Interviewer: The target is an Fe-S cluster protein from Bacteria candidate phyla.

Target sequence: MAILSADVYKEMILDLYKNPLHRGVLDPCDVWHRDGSMFCGDDITIFIRFGKGKIIEDISHSGHGCAISQAAVSLLTEHVKKKTKDDALHITNEQMVAMLGIPISPARMGCALLGLKALRGALEKET

Starting nanobody sequence: EVQLVESGGGLVQAGGSLRLSCVASGIDLDDLPMAWYRQPPGNERDWVATILNSYKRYADSVKGRFTVSRDNAKNTLYLQMNSLEPEDTATYYCWDVFNKIWGQGTLVTVSS

Computed backbone of the complex, before any changes:
Amino acid sequence: MAILSADVYKEMILDLYKNPLHRGVLDPCDVWHRDGSMFCGDDITIFIRFGKGKIIEDISHSGHGCAISQAAVSLLTEHVKKKTKDDALHITNEQMVAMLGIPISPARMGCALLGLKALRGALEKET
Amino acid sequence: EVQLVESGGGLVQAGGSLRLSCVASGIDLDDLPMAWYRQPPGNERDWVATILNSYKRYADSVKGRFTVSRDNAKNTLYLQMNSLEPEDTATYYCWDVFNKIWGQGTLVTVSS
């Protein structure tokens, strides 16, 4: 059992950890990018297929990590599906944290933002 | 100015149904993550439901009884509440996740 101090996971985060959104490898895809966290060994790969007008037609993620990183990337991929590349690039760190609905300590911030970092990496490969 | 205005609350007997509305102005709800929270008398606000595009999630205490939805033409978020129980008594708030804006709340009272 992972023991967190006073930070208790919200019911939604635990549900997304058990039932993630958009989990899997997307084949074919146009771009992919993998990022990892040196803090806890988490890693996330984002796969994207673009449609007309540079719309994110389909998106998925794979990898492993704590409940926070996995819930975050589930919410992020659901949020950006069917948005343009430009709209997805404008998602801020603050907005990613807000989607989680709980306070995120400085020690856990890297986990919360790992999926967003991987998304930005994948989007930058599309030219 | 962004405003959220809830309505549809009232007194209802156990087993009954209510539909809450949250009308937004100054912002388009279609692209935004939105949530419903409730504050039972004398308690903290508890999460009820979240809607993000096609993703909908519910607290265990309301799953199967409550349904969140939105109507883009009316810029309105809904909470359909069925099979109401006395423990559902609370002030219900809609919440704009990104802009961090609460509505004023609408009171639901479920009598036994």

Designer: Every structure and outcome here is a computed prediction, with no experimental measurement behind it.

Interviewer: Numbering each chain sequentially, what happens with glycine in place of the binder's Asn53?

Designer: Asn53, in CDR2, rests against target Glu78 and hydrogen-bonds to the backbone of Glu78 and His79. The mutation is computed to be favorable, and this design becomes the reference. Glycine only grazes Glu78, but the pose shifts, bringing binder Leu52 onto target Met99 and binder Arg57 onto target Met12. A smaller, more flexible residue may let the loop settle against these nonpolar side chains.

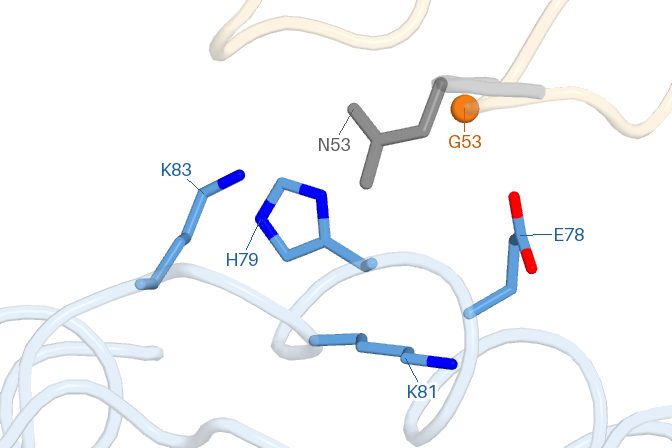
Glycine (orange) in place of Asn53 (gray), with target Glu78, His79, Lys81 and Lys83 in blue. Here and below, any dashes link polar atoms that lie close in one sampled model; a bond that most other predictions lack is treated as absent in the text.

Interviewer: What about tyrosine in place of Arg57?

Designer: In the reference, this CDR2 arginine lies against target Glu11 and Met12, forming a salt bridge with the glutamate. Tyrosine is computed to be favorable and is carried forward. It contacts target Glu11, Met12 and Asp15, while binder Tyr55 gains contact with Met12. The added packing seems to outweigh the lost charge pair.

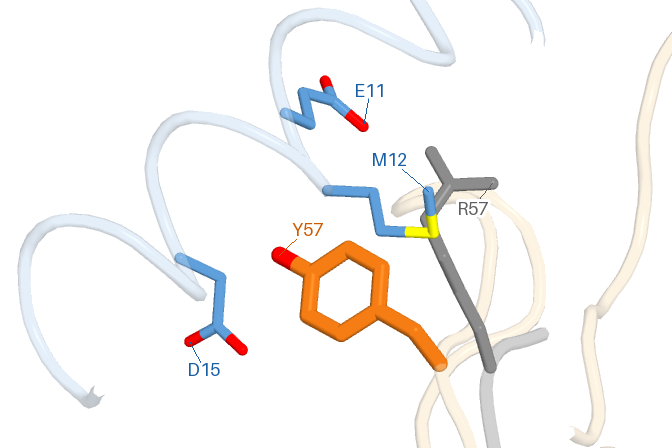
Tyrosine in place of Arg57, beside target Glu11, Met12 and Asp15.

Interviewer: And aspartate in place of Leu52?

Designer: Leu52, also in CDR2, nestles among target Leu75, Glu78, His79 and Met99. This design is computed to be unfavorable, so leucine stays. Aspartate touches His79 and hydrogen-bonds to it but gives up the other contacts, and binder Tyr55 loses its hydrogen bond to target Asp15. A carboxylate probably suits neither the nonpolar neighbors nor the nearby glutamate.

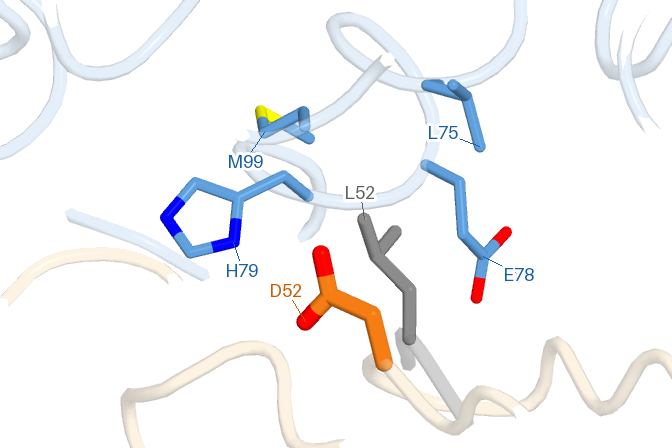
Aspartate in place of Leu52, with target Leu75, Glu78, His79 and Met99.

Interviewer: How does alanine in place of Tyr57 fare?

Designer: The tyrosine spans target Glu11, Met12 and Asp15. Trimming it is computed to be favorable, making a new reference with Gly53 and Ala57. Alanine keeps only the Met12 contact. In the binder's framework, Trp47 trades target Val8 for Met12, and Tyr37 leaves target Leu4. The ring is apparently dispensable, and removing it may let the binder close around Met12.

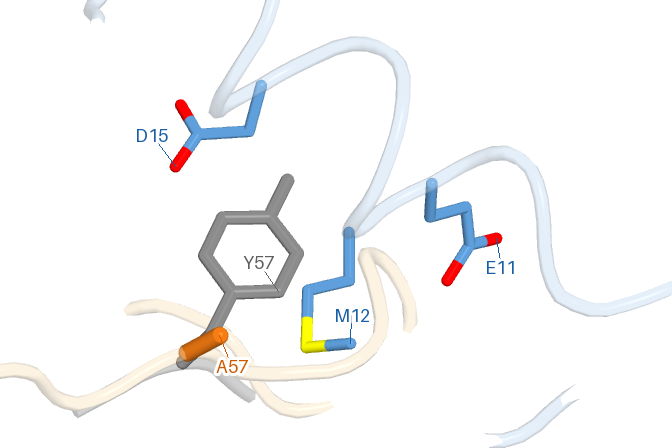
Alanine in place of Tyr57, near target Glu11, Met12 and Asp15.

Interviewer: What does histidine in place of Tyr55 do?

Designer: This CDR2 tyrosine covers target Met12, Leu16, Leu21 and Leu75 and hydrogen-bonds to Asp15. Histidine is computed to be strongly unfavorable and is not kept. It contacts only target Leu21 and Glu78, and binder Thr50 comes away from Met12. The smaller, more polar ring likely cannot cover the hydrophobic patch and reach Asp15.

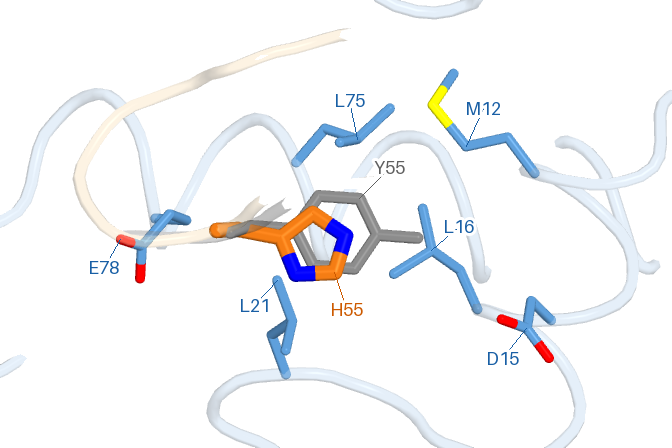
Histidine in place of Tyr55, among target Met12, Asp15, Leu16, Leu21, Leu75 and Glu78.

Interviewer: And valine in place of Ala59?

Designer: Ala59, in CDR2, only brushes target Glu11. The mutation is computed to be about neutral, and the reference stands. Valine makes the same glancing contact, which suggests that the position is too peripheral for a little extra bulk to matter.

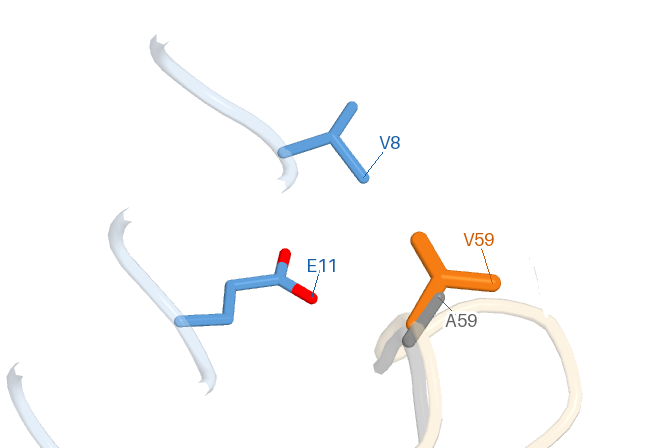
Valine in place of Ala59, with target Val8 and Glu11.

Interviewer: What comes of alanine in place of Leu52?

Designer: Leucine reaches target Leu75, Glu78, His79 and Met99. Shortening it is computed to be very unfavorable, so it remains. Alanine hardly reaches Leu75 and Glu78, and new contacts from binder Trp47 to target Val8 and Glu11 do not compensate. Since alanine adds no charge, the likely cause is the loss of leucine's nonpolar bulk.

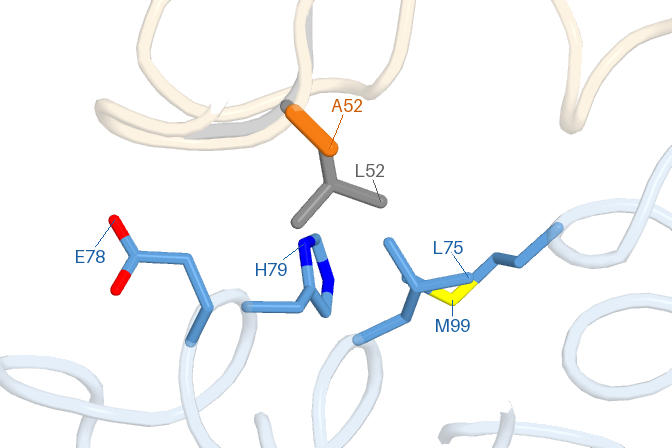
Alanine in place of Leu52, facing target Leu75, Glu78, His79 and Met99.

Interviewer: In CDR3, what about arginine in place of Val97?

Designer: Val97 sits against target Ala98. The computed effect is strongly unfavorable, and valine is retained. Arginine skims target Ala98, Met99, Leu100 and Gly101 without settling on any of them. A compact nonpolar contact seems to be exchanged for a long, charged side chain with no partner.

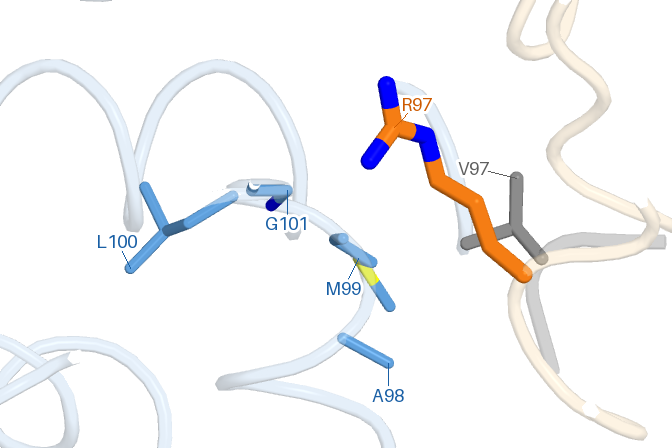
Arginine in place of Val97, alongside target Ala98, Met99, Leu100 and Gly101.

Interviewer: And tryptophan in place of Phe98?

Designer: This CDR3 phenylalanine lies against target His79, Gln95 and Met99. Tryptophan is computed to be unfavorable by a wide margin, leaving the reference unchanged. It keeps all those contacts and adds target Ile91, so the contacts do not explain the result. The larger ring might fit with some strain.

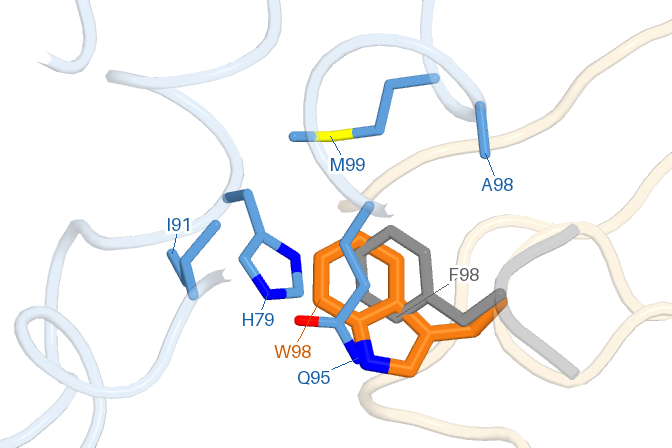
Tryptophan in place of Phe98, with target His79, Ile91, Gln95, Ala98 and Met99.

Interviewer: How does lysine in place of Tyr55 compare with the reference?

Designer: Tyrosine combines its hydrogen bond to target Asp15 with packing against Met12, Leu16, Leu21 and Leu75. The lysine design is computed to be highly unfavorable and is dropped. The binder takes a different pose, in which lysine forms a salt bridge with Asp15 and touches Leu16. A charge pair apparently cannot replace the ring's broad nonpolar coverage.

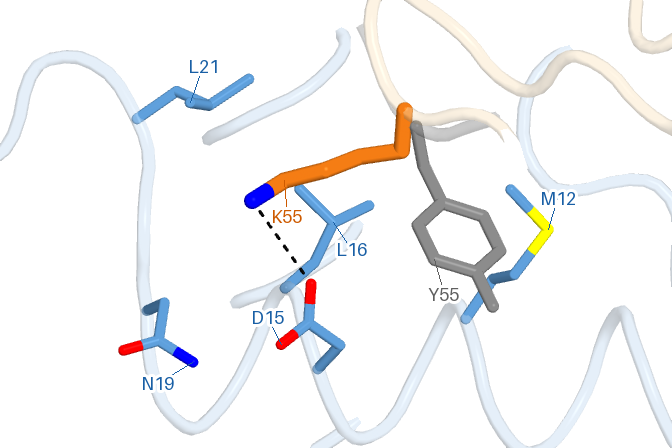
Lysine in place of Tyr55, with the old binder overlaid on the new pose, near target Met12, Asp15, Leu16, Asn19 and Leu21.

Interviewer: What about asparagine in place of Val97?

Designer: Valine's contact is with target Ala98. This mutation is computed to be strongly unfavorable, so valine stays. Asparagine hydrogen-bonds to that alanine's backbone, and binder Phe98 gains a contact with the same residue, so the contacts alone give no clear reason. Perhaps taking an amide out of water costs more than the new bond returns.

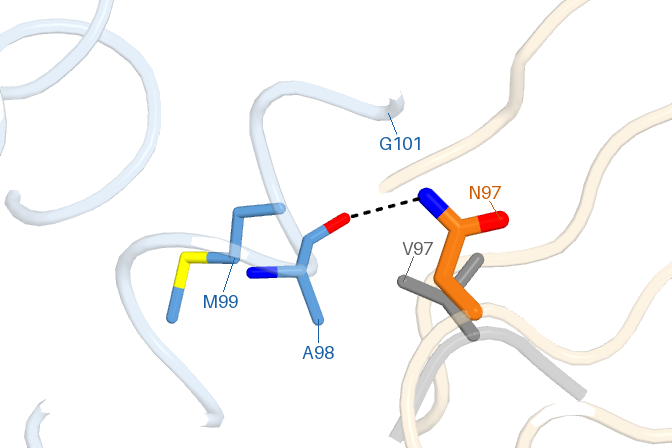
Asparagine in place of Val97, beside target Ala98, Met99 and Gly101.

Interviewer: In CDR1, what happens with tryptophan in place of Pro33?

Designer: Pro33 makes only faint contact with target His79. The design is computed to be very unfavorable and is set aside. Its placement on the target is too uncertain for new contacts to be described. Tryptophan may be too large here, or proline may help shape the loop.

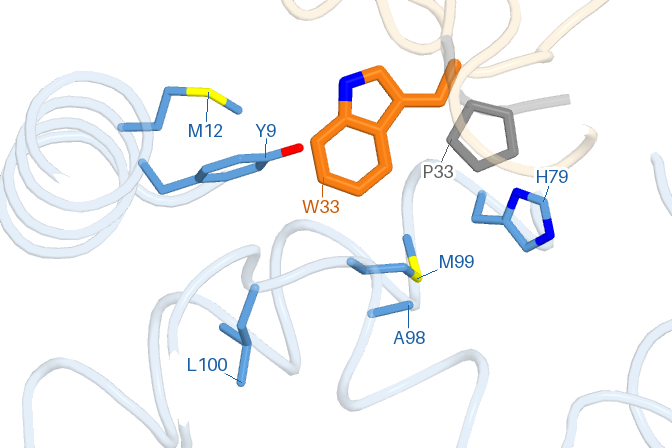
Tryptophan in place of Pro33, with target Tyr9, Met12, His79, Ala98, Met99 and Leu100.

Interviewer: And arginine in place of Thr50?

Designer: Thr50, in CDR2, leans on target Met12. Arginine is computed to be unfavorable, and the reference holds. It touches target Tyr9 and hydrogen-bonds both to it and to the backbone of Ala98 and Met99. Binder Tyr37 also bonds to Tyr9, but neither position 50 nor binder Trp47 now rests on Met12. That lost packing plausibly matters more than the added hydrogen bonds.

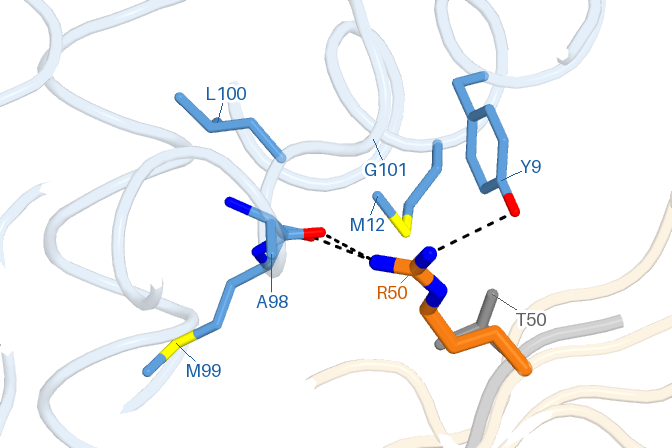
Arginine in place of Thr50, among target Tyr9, Met12, Ala98, Met99, Leu100 and Gly101.

Interviewer: What does proline in place of Thr50 give?

Designer: Again the threonine's partner is target Met12. The computed outcome is unfavorable, so threonine is kept. Proline scarcely meets Met12, although binder Pro33 gains contact with target His79. As with arginine, weaker packing around Met12 may be responsible, and proline could also strain the backbone.

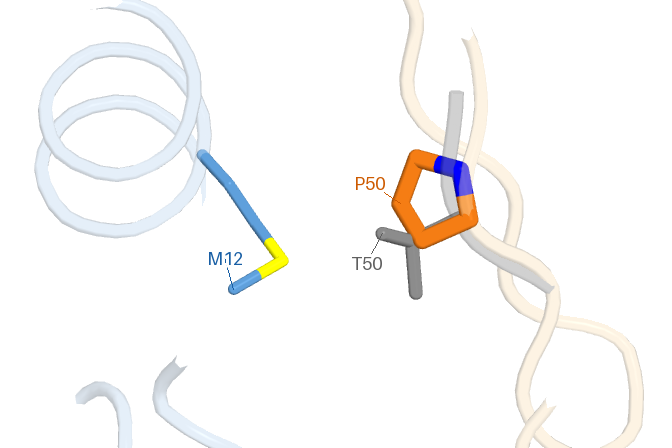
Proline in place of Thr50, next to target Met12.

Interviewer: How about arginine in place of Tyr55?

Designer: Tyr55 lies across target Met12, Leu16, Leu21 and Leu75 while bonding to Asp15. Arginine is computed to be strongly unfavorable and is not adopted. The prediction yields no reliable binding arrangement, so any explanation is tentative, but the result agrees with histidine and lysine in suggesting that this patch prefers a large, mostly nonpolar ring.

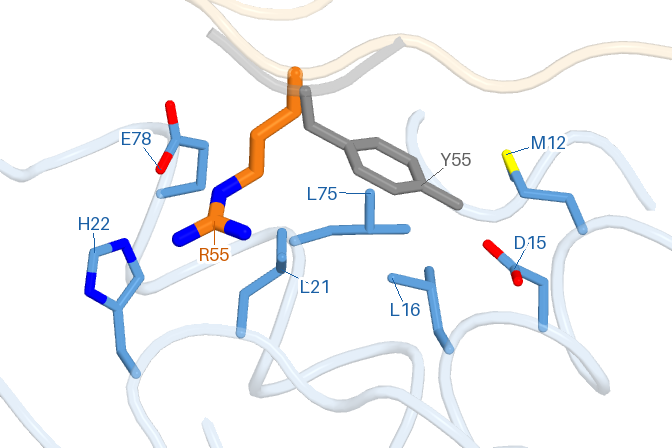
Arginine in place of Tyr55, overlaid on the reference pose, with target Met12, Asp15, Leu16, Leu21, His22, Leu75 and Glu78.

Interviewer: And asparagine in place of Ser54?

Designer: Ser54, in CDR2, hydrogen-bonds through its backbone to target Glu78. Essentially no change is computed, and serine remains. Asparagine preserves that bond, while binder Trp47 picks up target Val8. The side chain probably matters little in this exchange because the main chain makes the contact.

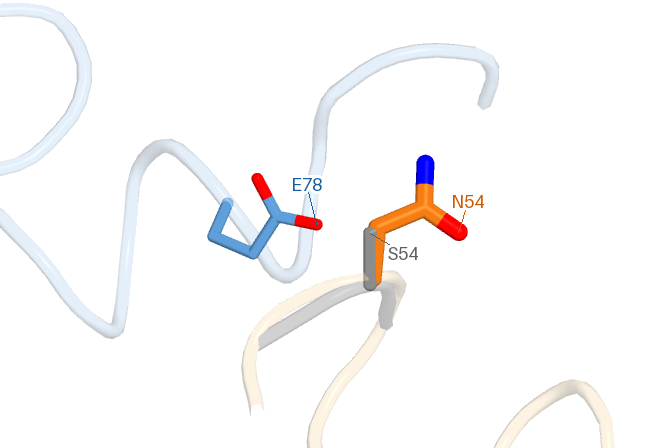
Asparagine in place of Ser54, beside target Glu78.

Interviewer: What happens with arginine in place of Leu52?

Designer: Leucine occupies the space between target Leu75, Glu78, His79 and Met99. The mutation is computed to be highly unfavorable, and the reference is unchanged. The pose shifts, with arginine lying against target Met12 and Leu75. Binder Asp30 takes over from binder Asp31 in a salt bridge with target Lys83, and binder Trp47 and Thr50 both lose Met12. The long, charged side chain probably cannot fit where leucine does and disturbs the surrounding packing.

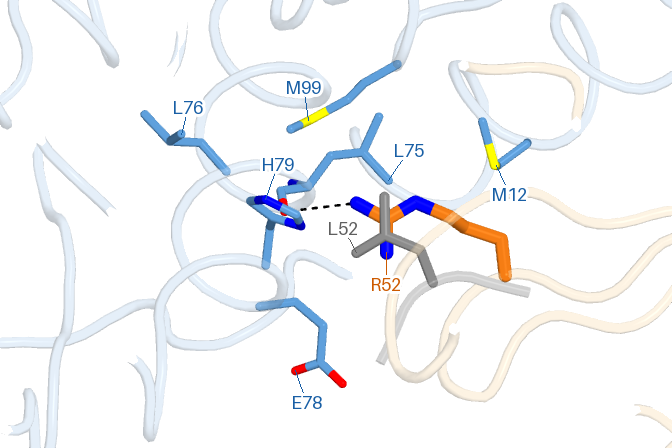
Arginine in place of Leu52, with target Met12, Leu75, Leu76, Glu78, His79 and Met99.

Interviewer: Which design is best overall?

Designer: The one with glycine in place of Asn53 and alanine in place of Arg57, reached by way of tyrosine. It is computed to be far more favorable than the start, and its interface is predicted with confidence.

Final sequence: EVQLVESGGGLVQAGGSLRLSCVASGIDLDDLPMAWYRQPPGNERDWVATILGSYKAYADSVKGRFTVSRDNAKNTLYLQMNSLEPEDTATYYCWDVFNKIWGQGTLVTVSS

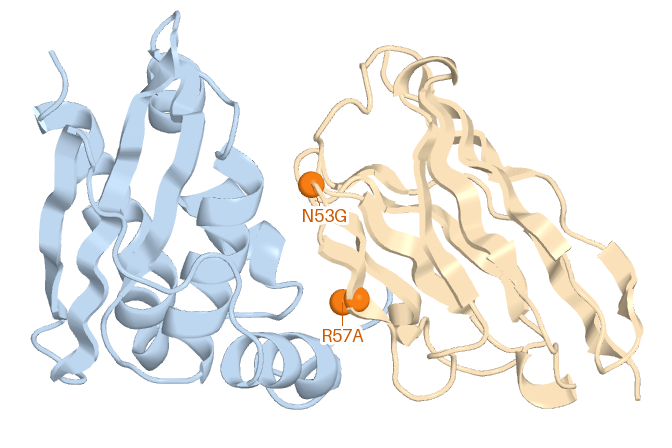
The final complex, with the target pale blue, the binder pale orange and the side chains that differ from the start as orange spheres.

Interviewer: So what does this target want from a binder?

Designer: The predictions favor close nonpolar packing against its helices. In CDR2, that means leucine at 52 against target Leu75, Glu78, His79 and Met99, and tyrosine at 55 covering target Met12, Leu16, Leu21 and Leu75 while bonding to Asp15. In CDR3, they favor compact valine at 97 on target Ala98, and phenylalanine at 98 against target His79, Gln95 and Met99.

Small residues are preferred at binder positions 53 and 57, with Ala57 joining Trp47 and Thr50 around target Met12. Polar contacts complete the modelled interface: binder Asp31 pairs with target Lys83, and the backbones of binder Ser54 and Asp60 bond to target Glu78 and Glu11, respectively. Binder positions 54 and 59 each tolerate the one modest mutation tried.

The predictions argue against charged or more polar replacements at binder positions 52, 55 and 97, against shrinking 52, and against tryptophan at 33 or 98 and arginine or proline at 50. Above all, they disfavor giving up nonpolar packing to gain a hydrogen bond or salt bridge.